# Fitting a nanobody to a PadR family regulator

A tryptophan on a helix near the start of the chain is the landmark of this site, which also takes in other helices and an aromatic loop. The target is a PadR family transcriptional regulator from Bacillales, possibly just one domain of it, and the binder is a nanobody. All structures and changes in binding described here were computed, not measured.

Target sequence: MKTETKWIILGILTSQCKTGYDIKNLIDASFSHFWKMSYGQIYPALKTLVEDGYATQSVIKADGTPERKEYTITTAGKKETRRMAYCSCK

Starting nanobody: QVQLQESGGGLVQAGGSLRLSCAASGNIDVGNFVGWYRQAPGKEREFVAAIILPHLPAYADSVKGRFTISRDNAKNTVYLQMNSLKPEDTAVYYCASLLYGYWGQGTQVTVSS

Here is the predicted structure of the unmutated complex.
Amino acid sequence: MKTETKWIILGILTSQCKTGYDIKNLIDASFSHFWKMSYGQIYPALKTLVEDGYATQSVIKADGTPERKEYTITTAGKKETRRMAYCSCK
Amino acid sequence: QVQLQESGGGLVQAGGSLRLSCAASGNIDVGNFVGWYRQAPGKEREFVAAIILPHLPAYADSVKGRFTISRDNAKNTVYLQMNSLKPEDTAVYYCASLLYGYWGQGTQVTVSS
Repeated sequence: MKTETKWIILGILTSQCKTGYDIKNLIDASFSHFWKMSYGQIYPALKTLVEDGYATQSVIKADGTPERKEYTITTAGKKETRRMAYCSCK
Repeated sequence: QVQLQESGGGLVQAGGSLRLSCAASGNIDVGNFVGWYRQAPGKEREFVAAIILPHLPAYADSVKGRFTISRDNAKNTVYLQMNSLKPEDTAVYYCASLLYGYWGQGTQVTVSS
């Protein structure tokens, strides 16, 4: 079950979540009764999704604010999420 | 805009069964990342079951072994099969999208002894 971390985070990226912080908050608020994740699981999964072409990373910096990394699901990522949802077992 | 619609509630005798359905309107596939919750009068809303991916159902301890959550991919519908119902299962049952924060209006389940 926990080997599905990457795919769960990919599914979450179809939502309004853009940062690891957003993802952590969603998981804590909505998934906490049956699933828990740490930032130590979330950030490596996001890195892998970017490397695999399922998400892109943007660095956002505004004057007077710290840098933040935002993640956006790609078309390939959306297709992969649909494949997993239908469990076509390829 | 997406709305969730529960159906299948009703009155049933203890030991009986009901199947609840949660269907989404609109153009969002909500078949995964769906949760069922329930609220009895005077009590807080509590988690019942969730399906994250086709292979990842989860259940509250109080319903484990009696309730089964499943998904019909062709219909974009999530089901909650409730067997061996007890009076303690009496509540309004809600489905919710775990990703988008959408909730249904609720369906009443009443289990008589």

Numbering runs sequentially along each chain rather than following an antibody scheme. Every substitution was made in the binder and compared with the baseline, the best design up to that step.

1. After P54H, the binder was predicted to bind about as before. Pro54, in CDR2, had rested on the target's Ala85, while histidine only grazed Ala85 and Ser88. The proline apparently contributed little in this pose, and the baseline stayed.

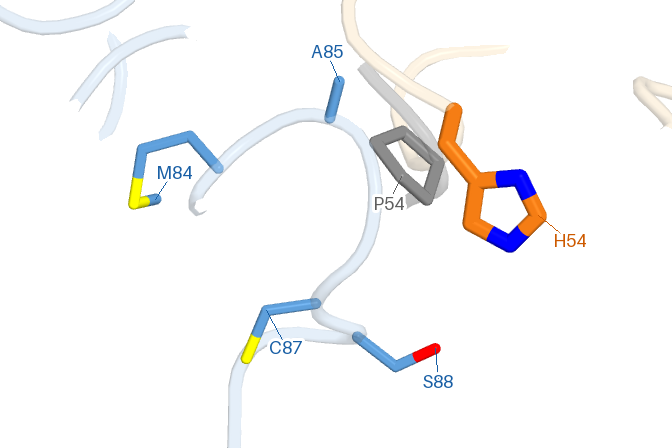
P54H beside the target's Met84, Ala85, Cys87 and Ser88, with the old side chain gray, the new one orange and target residues blue. Dashes in these pictures mark polar contacts in a single prediction; the description keeps to bonds found in a majority of the models.

2. With P54K, L56F and L98Q, predicted affinity declined. In CDR2, Lys54 gained a hydrogen bond to the backbone of the target's Tyr86, but Phe56 lost the leucine's contact with Ile8. In CDR3, Gln98 kept a backbone hydrogen bond to the target's Ser30 but left Phe34. The lost nonpolar contacts may have outweighed the polar gain.

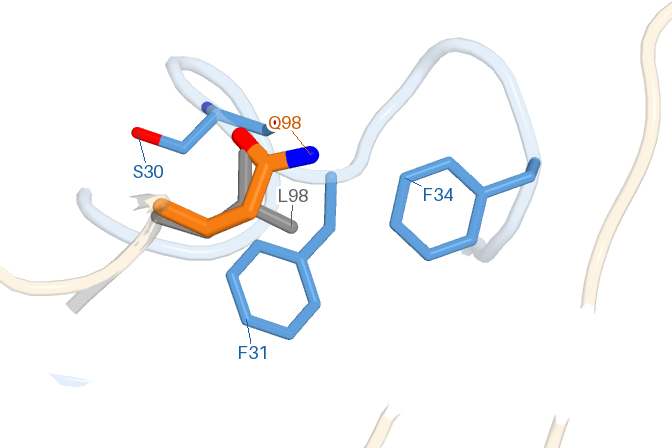
L98Q beside the target's Ser30, Phe31 and Phe34.

3. The L53H, H55Y and L99S variant was predicted to be a much weaker binder. Leu53 had skimmed the target's Trp7, Ile8 and Met84, His55 had met Cys87, and Leu99 had covered Ile12. The variant could not be placed reliably, so its contacts offered no explanation.

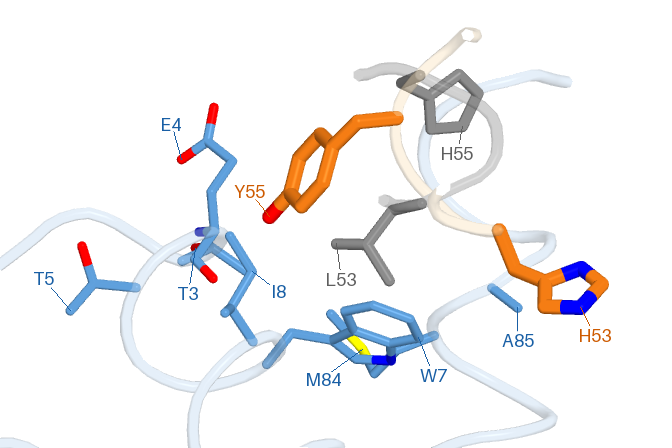
H55Y and L53H near the target's Glu4, Trp7, Ile8, Met84 and Ala85.

4. After L53F, the binder was predicted to bind more tightly. Where this CDR2 leucine had made only glancing contacts, phenylalanine settled against the target's Trp7, Gly11, Thr81, Met84 and Ala85. Glycine's lack of a side chain leaves room on a helix, and the broad ring probably filled it. The binder's His55 also gained a hydrogen bond to the target's Met84 backbone. This became the baseline.

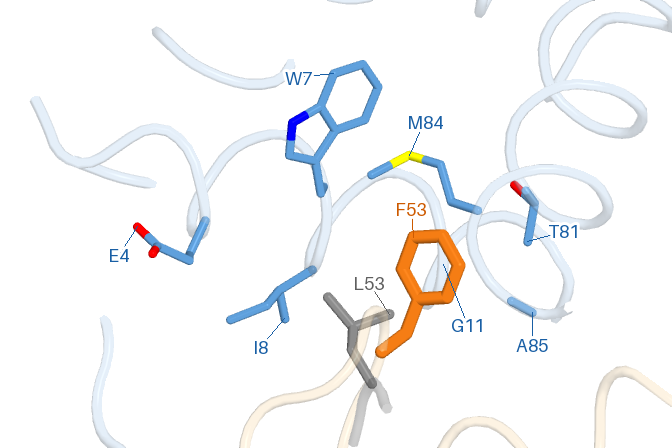
L53F among the target's Trp7, Gly11, Thr81, Met84 and Ala85.

5. With A50S, F53L and Y100T, predicted affinity fell sharply. Ser50, in CDR2, met the target's Phe34 as alanine had, but Leu53 fell short of Trp7 and Gly11. In CDR3, Thr100 lost the tyrosine's contact with the target's Ser15 and its hydrogen bond to the Thr14 backbone. Losing the ring at 53 plausibly explained part of the drop.

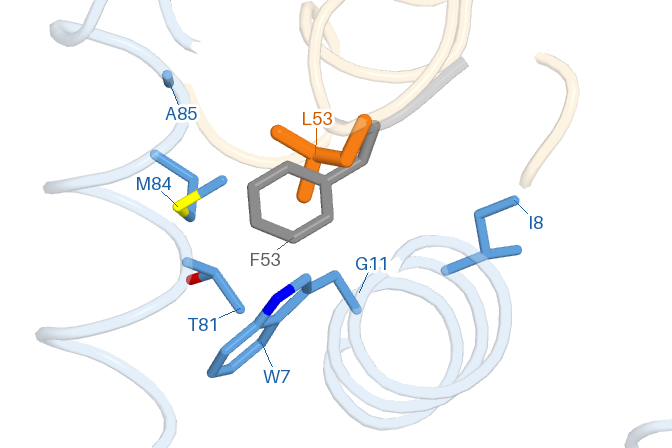
F53L beside the target's Trp7, Gly11, Thr81, Met84 and Ala85.

6. The I52A, F53L and P57I variant, all in CDR2, was predicted to be a weaker binder. Ile52 had spanned the target's Ile8, Phe31 and Phe34, whereas alanine just brushed Phe31. Leu53 held only the target's Ala85, and position 57 made no lasting contact either way. Shrinking two neighbouring side chains probably left the interface underfilled.

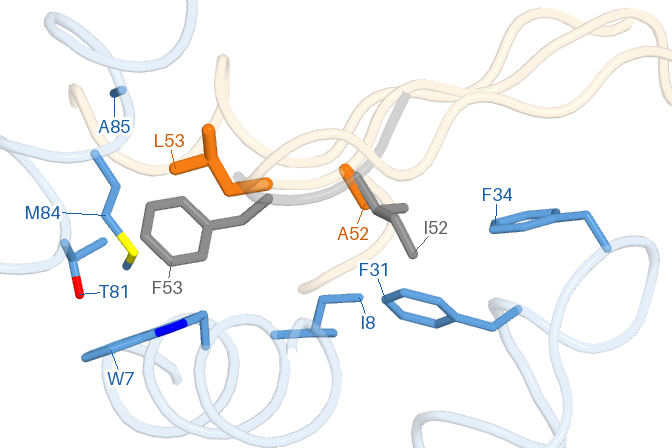
F53L and I52A near the target's Trp7, Ile8, Phe31, Phe34 and Ala85.

7. After I28S, H55M and Y100S, the binder was expected to bind far more loosely. Ser28, in CDR1, lost the isoleucine's contact with the target's Tyr86, and Ser100 let go of Thr14 and Ser15. His55 had hydrogen-bonded to the target's backbone at Met84 and Cys87. Methionine, whose side chain cannot donate such bonds, lay against Ile8 and Trp35 instead, which may have unsettled CDR2.

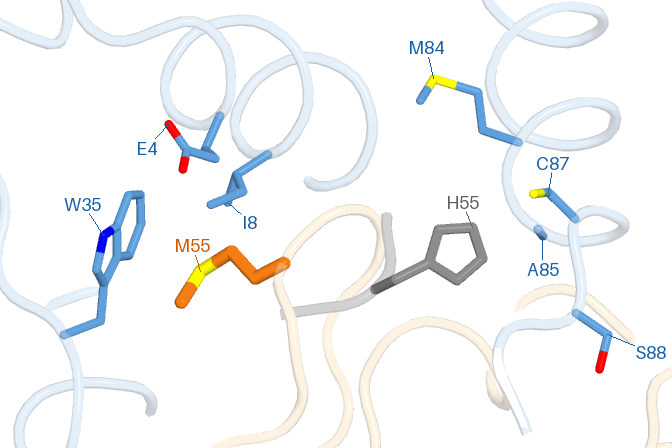
H55M with the target's Ile8, Trp35, Met84 and Cys87.

8. With I28F, D29P and F33Q in CDR1, predicted affinity declined. Phe28 and Pro29 lost their predecessors' contacts with the target's Tyr86 and Thr14, respectively. Phe33 had covered the target's Gly11, Ile12 and Phe31, but glutamine reached only Phe31. A polar amide was probably a poor match for that greasy patch.

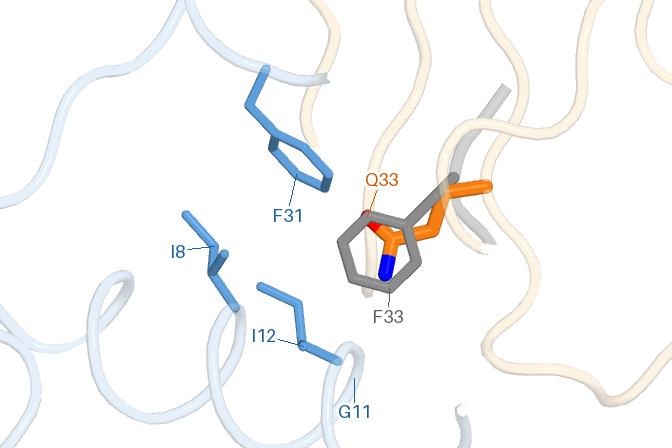
F33Q beside the target's Ile8, Gly11, Ile12 and Phe31.

9. The D29Y, L56I and Y100T variant was predicted to be a stronger binder. Tyr29 kept the aspartate's contact with the target's Thr14 and added Thr81. Ile56 retained the target's Glu4 and Ile8 and added Trp35. Thr100 again lost hold of the target, so the extra nonpolar contact at 29 and 56 seemed the likelier source of the gain. All three joined L53F in the baseline.

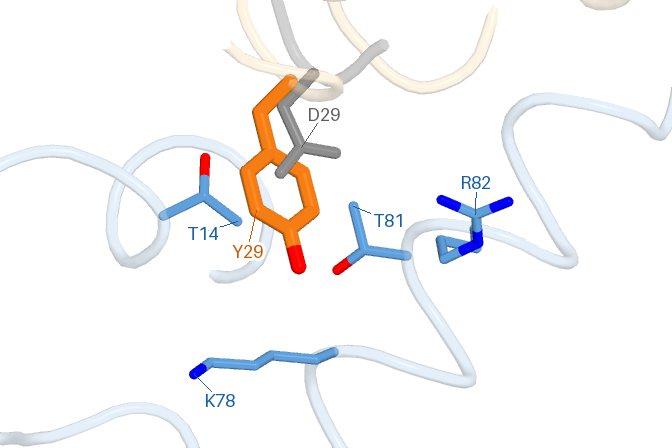
D29Y beside the target's Thr14, Lys78, Thr81 and Arg82.

10. After P54H on this baseline, the binder was predicted to bind far more loosely. Pro54 now lay against the target's Trp7 and Met84, and histidine exchanged both for Ala85. The neighbouring His55 lost its hydrogen bond to the target's Met84. A substitution tolerated in step 1 had become costly, perhaps because the loop now relied on proline's compact, rigid ring.

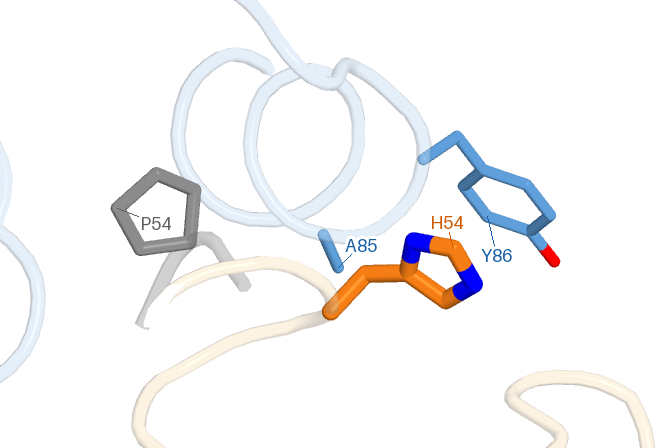
P54H near the target's Ala85 and Tyr86, with the old binder laid onto the new pose.

11. With I28D, P54Y and H55M, predicted affinity fell sharply. Asp28 turned the isoleucine's contact with the target's Arg82 into a salt bridge. However, Tyr54 traded the target's Trp7 for Cys87, and Met55 gave up both backbone hydrogen bonds and met Glu4 instead. The new charge pair apparently could not offset the disturbance in CDR2.

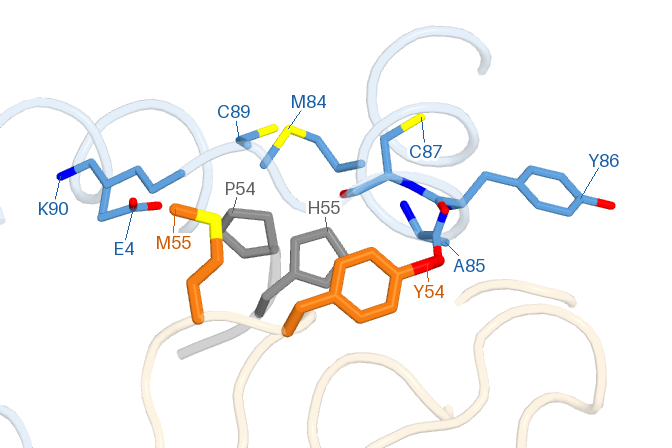
H55M and P54Y near the target's Glu4, Met84 and Cys87.

12. The F53L variant was predicted to be a weaker binder. Leucine kept the target's Thr81, Met84 and Ala85 but lost Trp7 and Gly11, and the binder's Pro54 also slipped off Trp7. Made alone, this reversal supported the reading of step 4: the ring seemed to bridge two helices that leucine could not span.

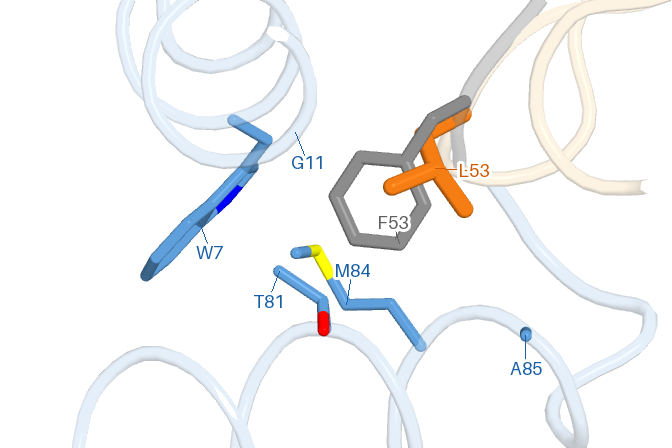
F53L among the target's Trp7, Gly11, Thr81, Met84 and Ala85.

13. After I28R, Y29Q and A50M, the binder was expected to bind far more loosely. Arg28 lost the contact with the target's Arg82, possibly through charge repulsion. Gln29 left the target's Thr14 and Thr81 and only skimmed Tyr86. Met50 met the target's Phe31 instead of Phe34 and may have crowded the binder's Ile52, which lost Phe31.

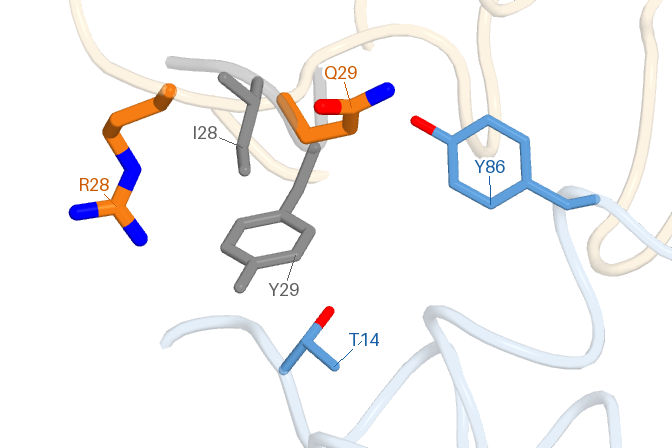
Y29Q and I28R near the target's Thr14 and Tyr86, with the old binder laid onto the new pose.

14. With L99Y, predicted affinity fell sharply. This CDR3 leucine had touched the target's Ile12 and Ser15, and tyrosine kept only Ser15. The binder's Tyr37 gained a hydrogen bond to the target's Ser30 backbone, but contacts with Arg82 and Trp7 were lost elsewhere. The larger ring probably could not fit against Ile12 and shifted the binder.

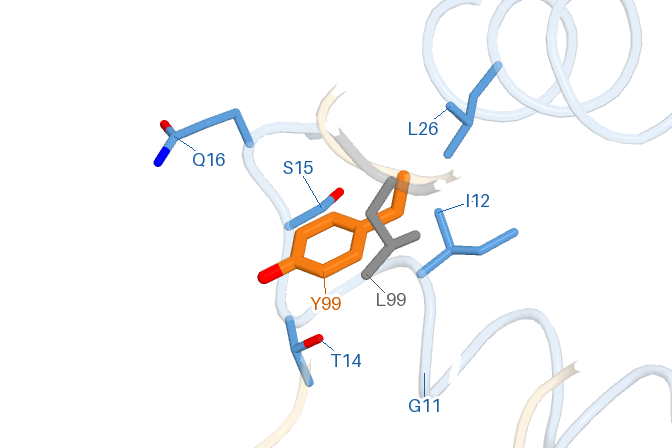
L99Y beside the target's Ile12, Ser15 and Leu26.

15. The Y29L variant was predicted to be a weaker binder. Leucine reached the target's Thr14 and Thr81 just as tyrosine had, so local contacts did not explain the decline. Farther off, the binder's His55 lost its hold on the target's Ala85 and Cys87, hinting that the tyrosine helped set the overall pose.

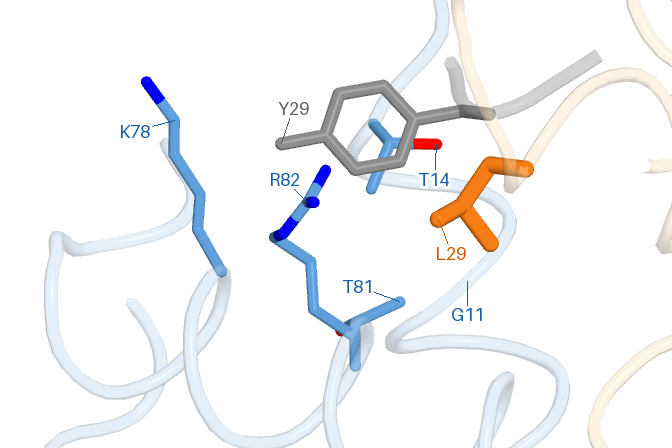
Y29L beside the target's Thr14, Lys78, Thr81 and Arg82.

16. After Y29T, F33Y and P54Y, the binder was predicted to bind far more loosely. Tyr33 kept the phenylalanine's contacts and added a hydrogen bond to the backbone of the target's Ile8. But Thr29 lost the target's Thr14 and Thr81, and Tyr54 left Trp7 and Met84 for Ala85. Those losses echoed other setbacks at 29 and 54, leaving the effect of F33Y unclear.

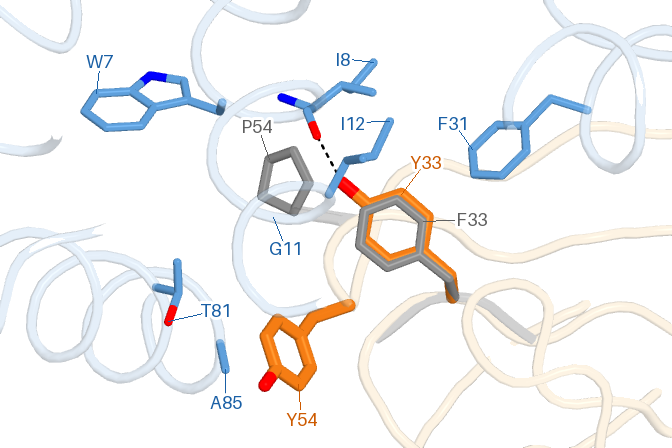
F33Y and P54Y near the target's Trp7, Ile8, Ile12, Phe31 and Ala85.

17. With A58W, L98I and L99I, predicted affinity fell sharply. Trp58, in CDR2, added the target's Trp35 to alanine's contact with Phe34. Ile98 lost the target's Phe34 and the hydrogen bond to Ser30, while Ile99 traded Ile12 for Leu26 and Phe31. Isoleucine branches closer to the backbone than leucine, so shape may have mattered here, though the bulky tryptophan could also have been responsible.

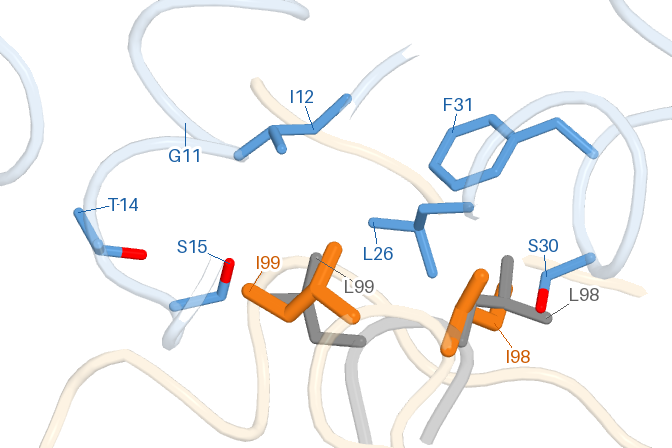
L99I and L98I beside the target's Ile12, Leu26, Ser30 and Phe31.

18. The Y29D, I52L and F53L variant was predicted to be a much weaker binder. Asp29 kept the target's Thr14 and formed a salt bridge with Arg82, but lost Thr81. Leu52 gave up the target's Ile8 and Trp35, and Leu53 gave up Trp7, Gly11 and Met84. Again, a salt bridge seemed poor compensation for lost nonpolar contact.

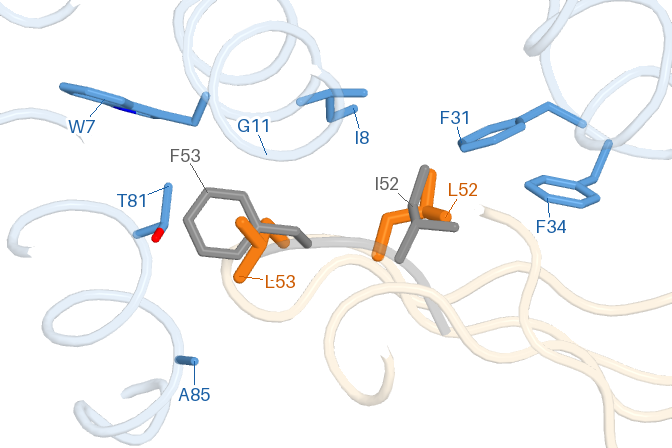
F53L and I52L near the target's Trp7, Ile8, Gly11, Phe31 and Phe34.

19. After Y29G, F33Y and L98D, the binder was expected to bind far more loosely. No trustworthy pose emerged, so the new contacts were unknown. Glycine removed the ring that had met the target's Thr14 and Thr81, Tyr33 added a hydroxyl by Ile12, and aspartate put a charge where leucine had faced Phe31 and Phe34. Any of these could have contributed.

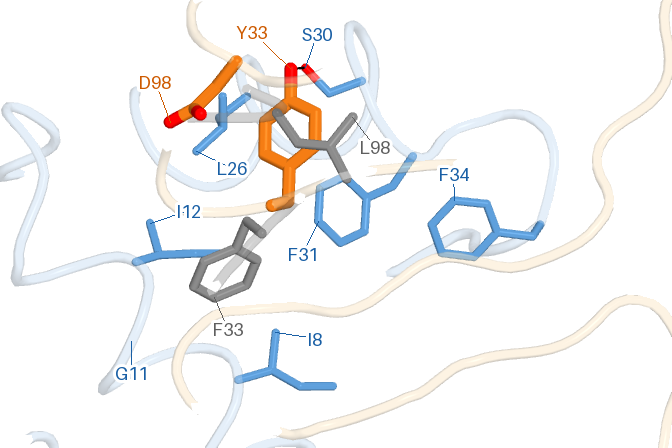
F33Y and L98D near the target's Ile8, Ile12, Ser30, Phe31 and Phe34.

The best design was the one from step 9, carrying D29Y, L53F, L56I and Y100T. It was predicted to bind far better than the starting nanobody, with moderate confidence in the modelled interface.

Final nanobody: QVQLQESGGGLVQAGGSLRLSCAASGNIYVGNFVGWYRQAPGKEREFVAAIIFPHIPAYADSVKGRFTISRDNAKNTVYLQMNSLKPEDTAVYYCASLLTGYWGQGTQVTVSS

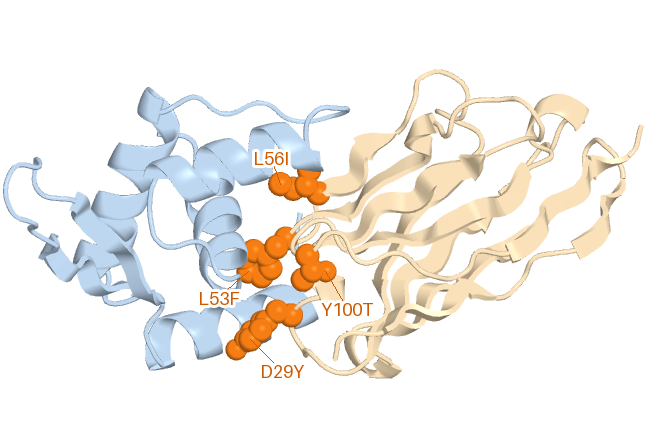
The final complex, with the target pale blue, the binder pale orange and side chains that differ from the start shown as orange spheres.

For this target, the predictions favored closely fitted nonpolar side chains. The clearest case was phenylalanine at binder position 53, reaching from the target's Trp7 and Gly11 to Thr81, Met84 and Ala85. Single substitutions also supported Pro54 beside that ring, Tyr29 over the target's Thr14 and Thr81, and Leu99 against its Ile12.

Less directly, since they changed only in combinations, the predictions favored the binder's Phe33, Ile52, Ile56 and Leu98 over the patch formed by the target's Ile8, Ile12, Phe31, Phe34 and Trp35. They also favored keeping His55 as a hydrogen-bond donor to the target's backbone. Position 100 did not need a ring.

The changes to avoid, by these predictions, were leucine at 53, smaller side chains at 29, tyrosine at 99, and replacing Pro54 once it lay against the target's Trp7. Neither a salt bridge to the target's Arg82 nor an extra hydrogen bond rescued a design that had given up nonpolar fit.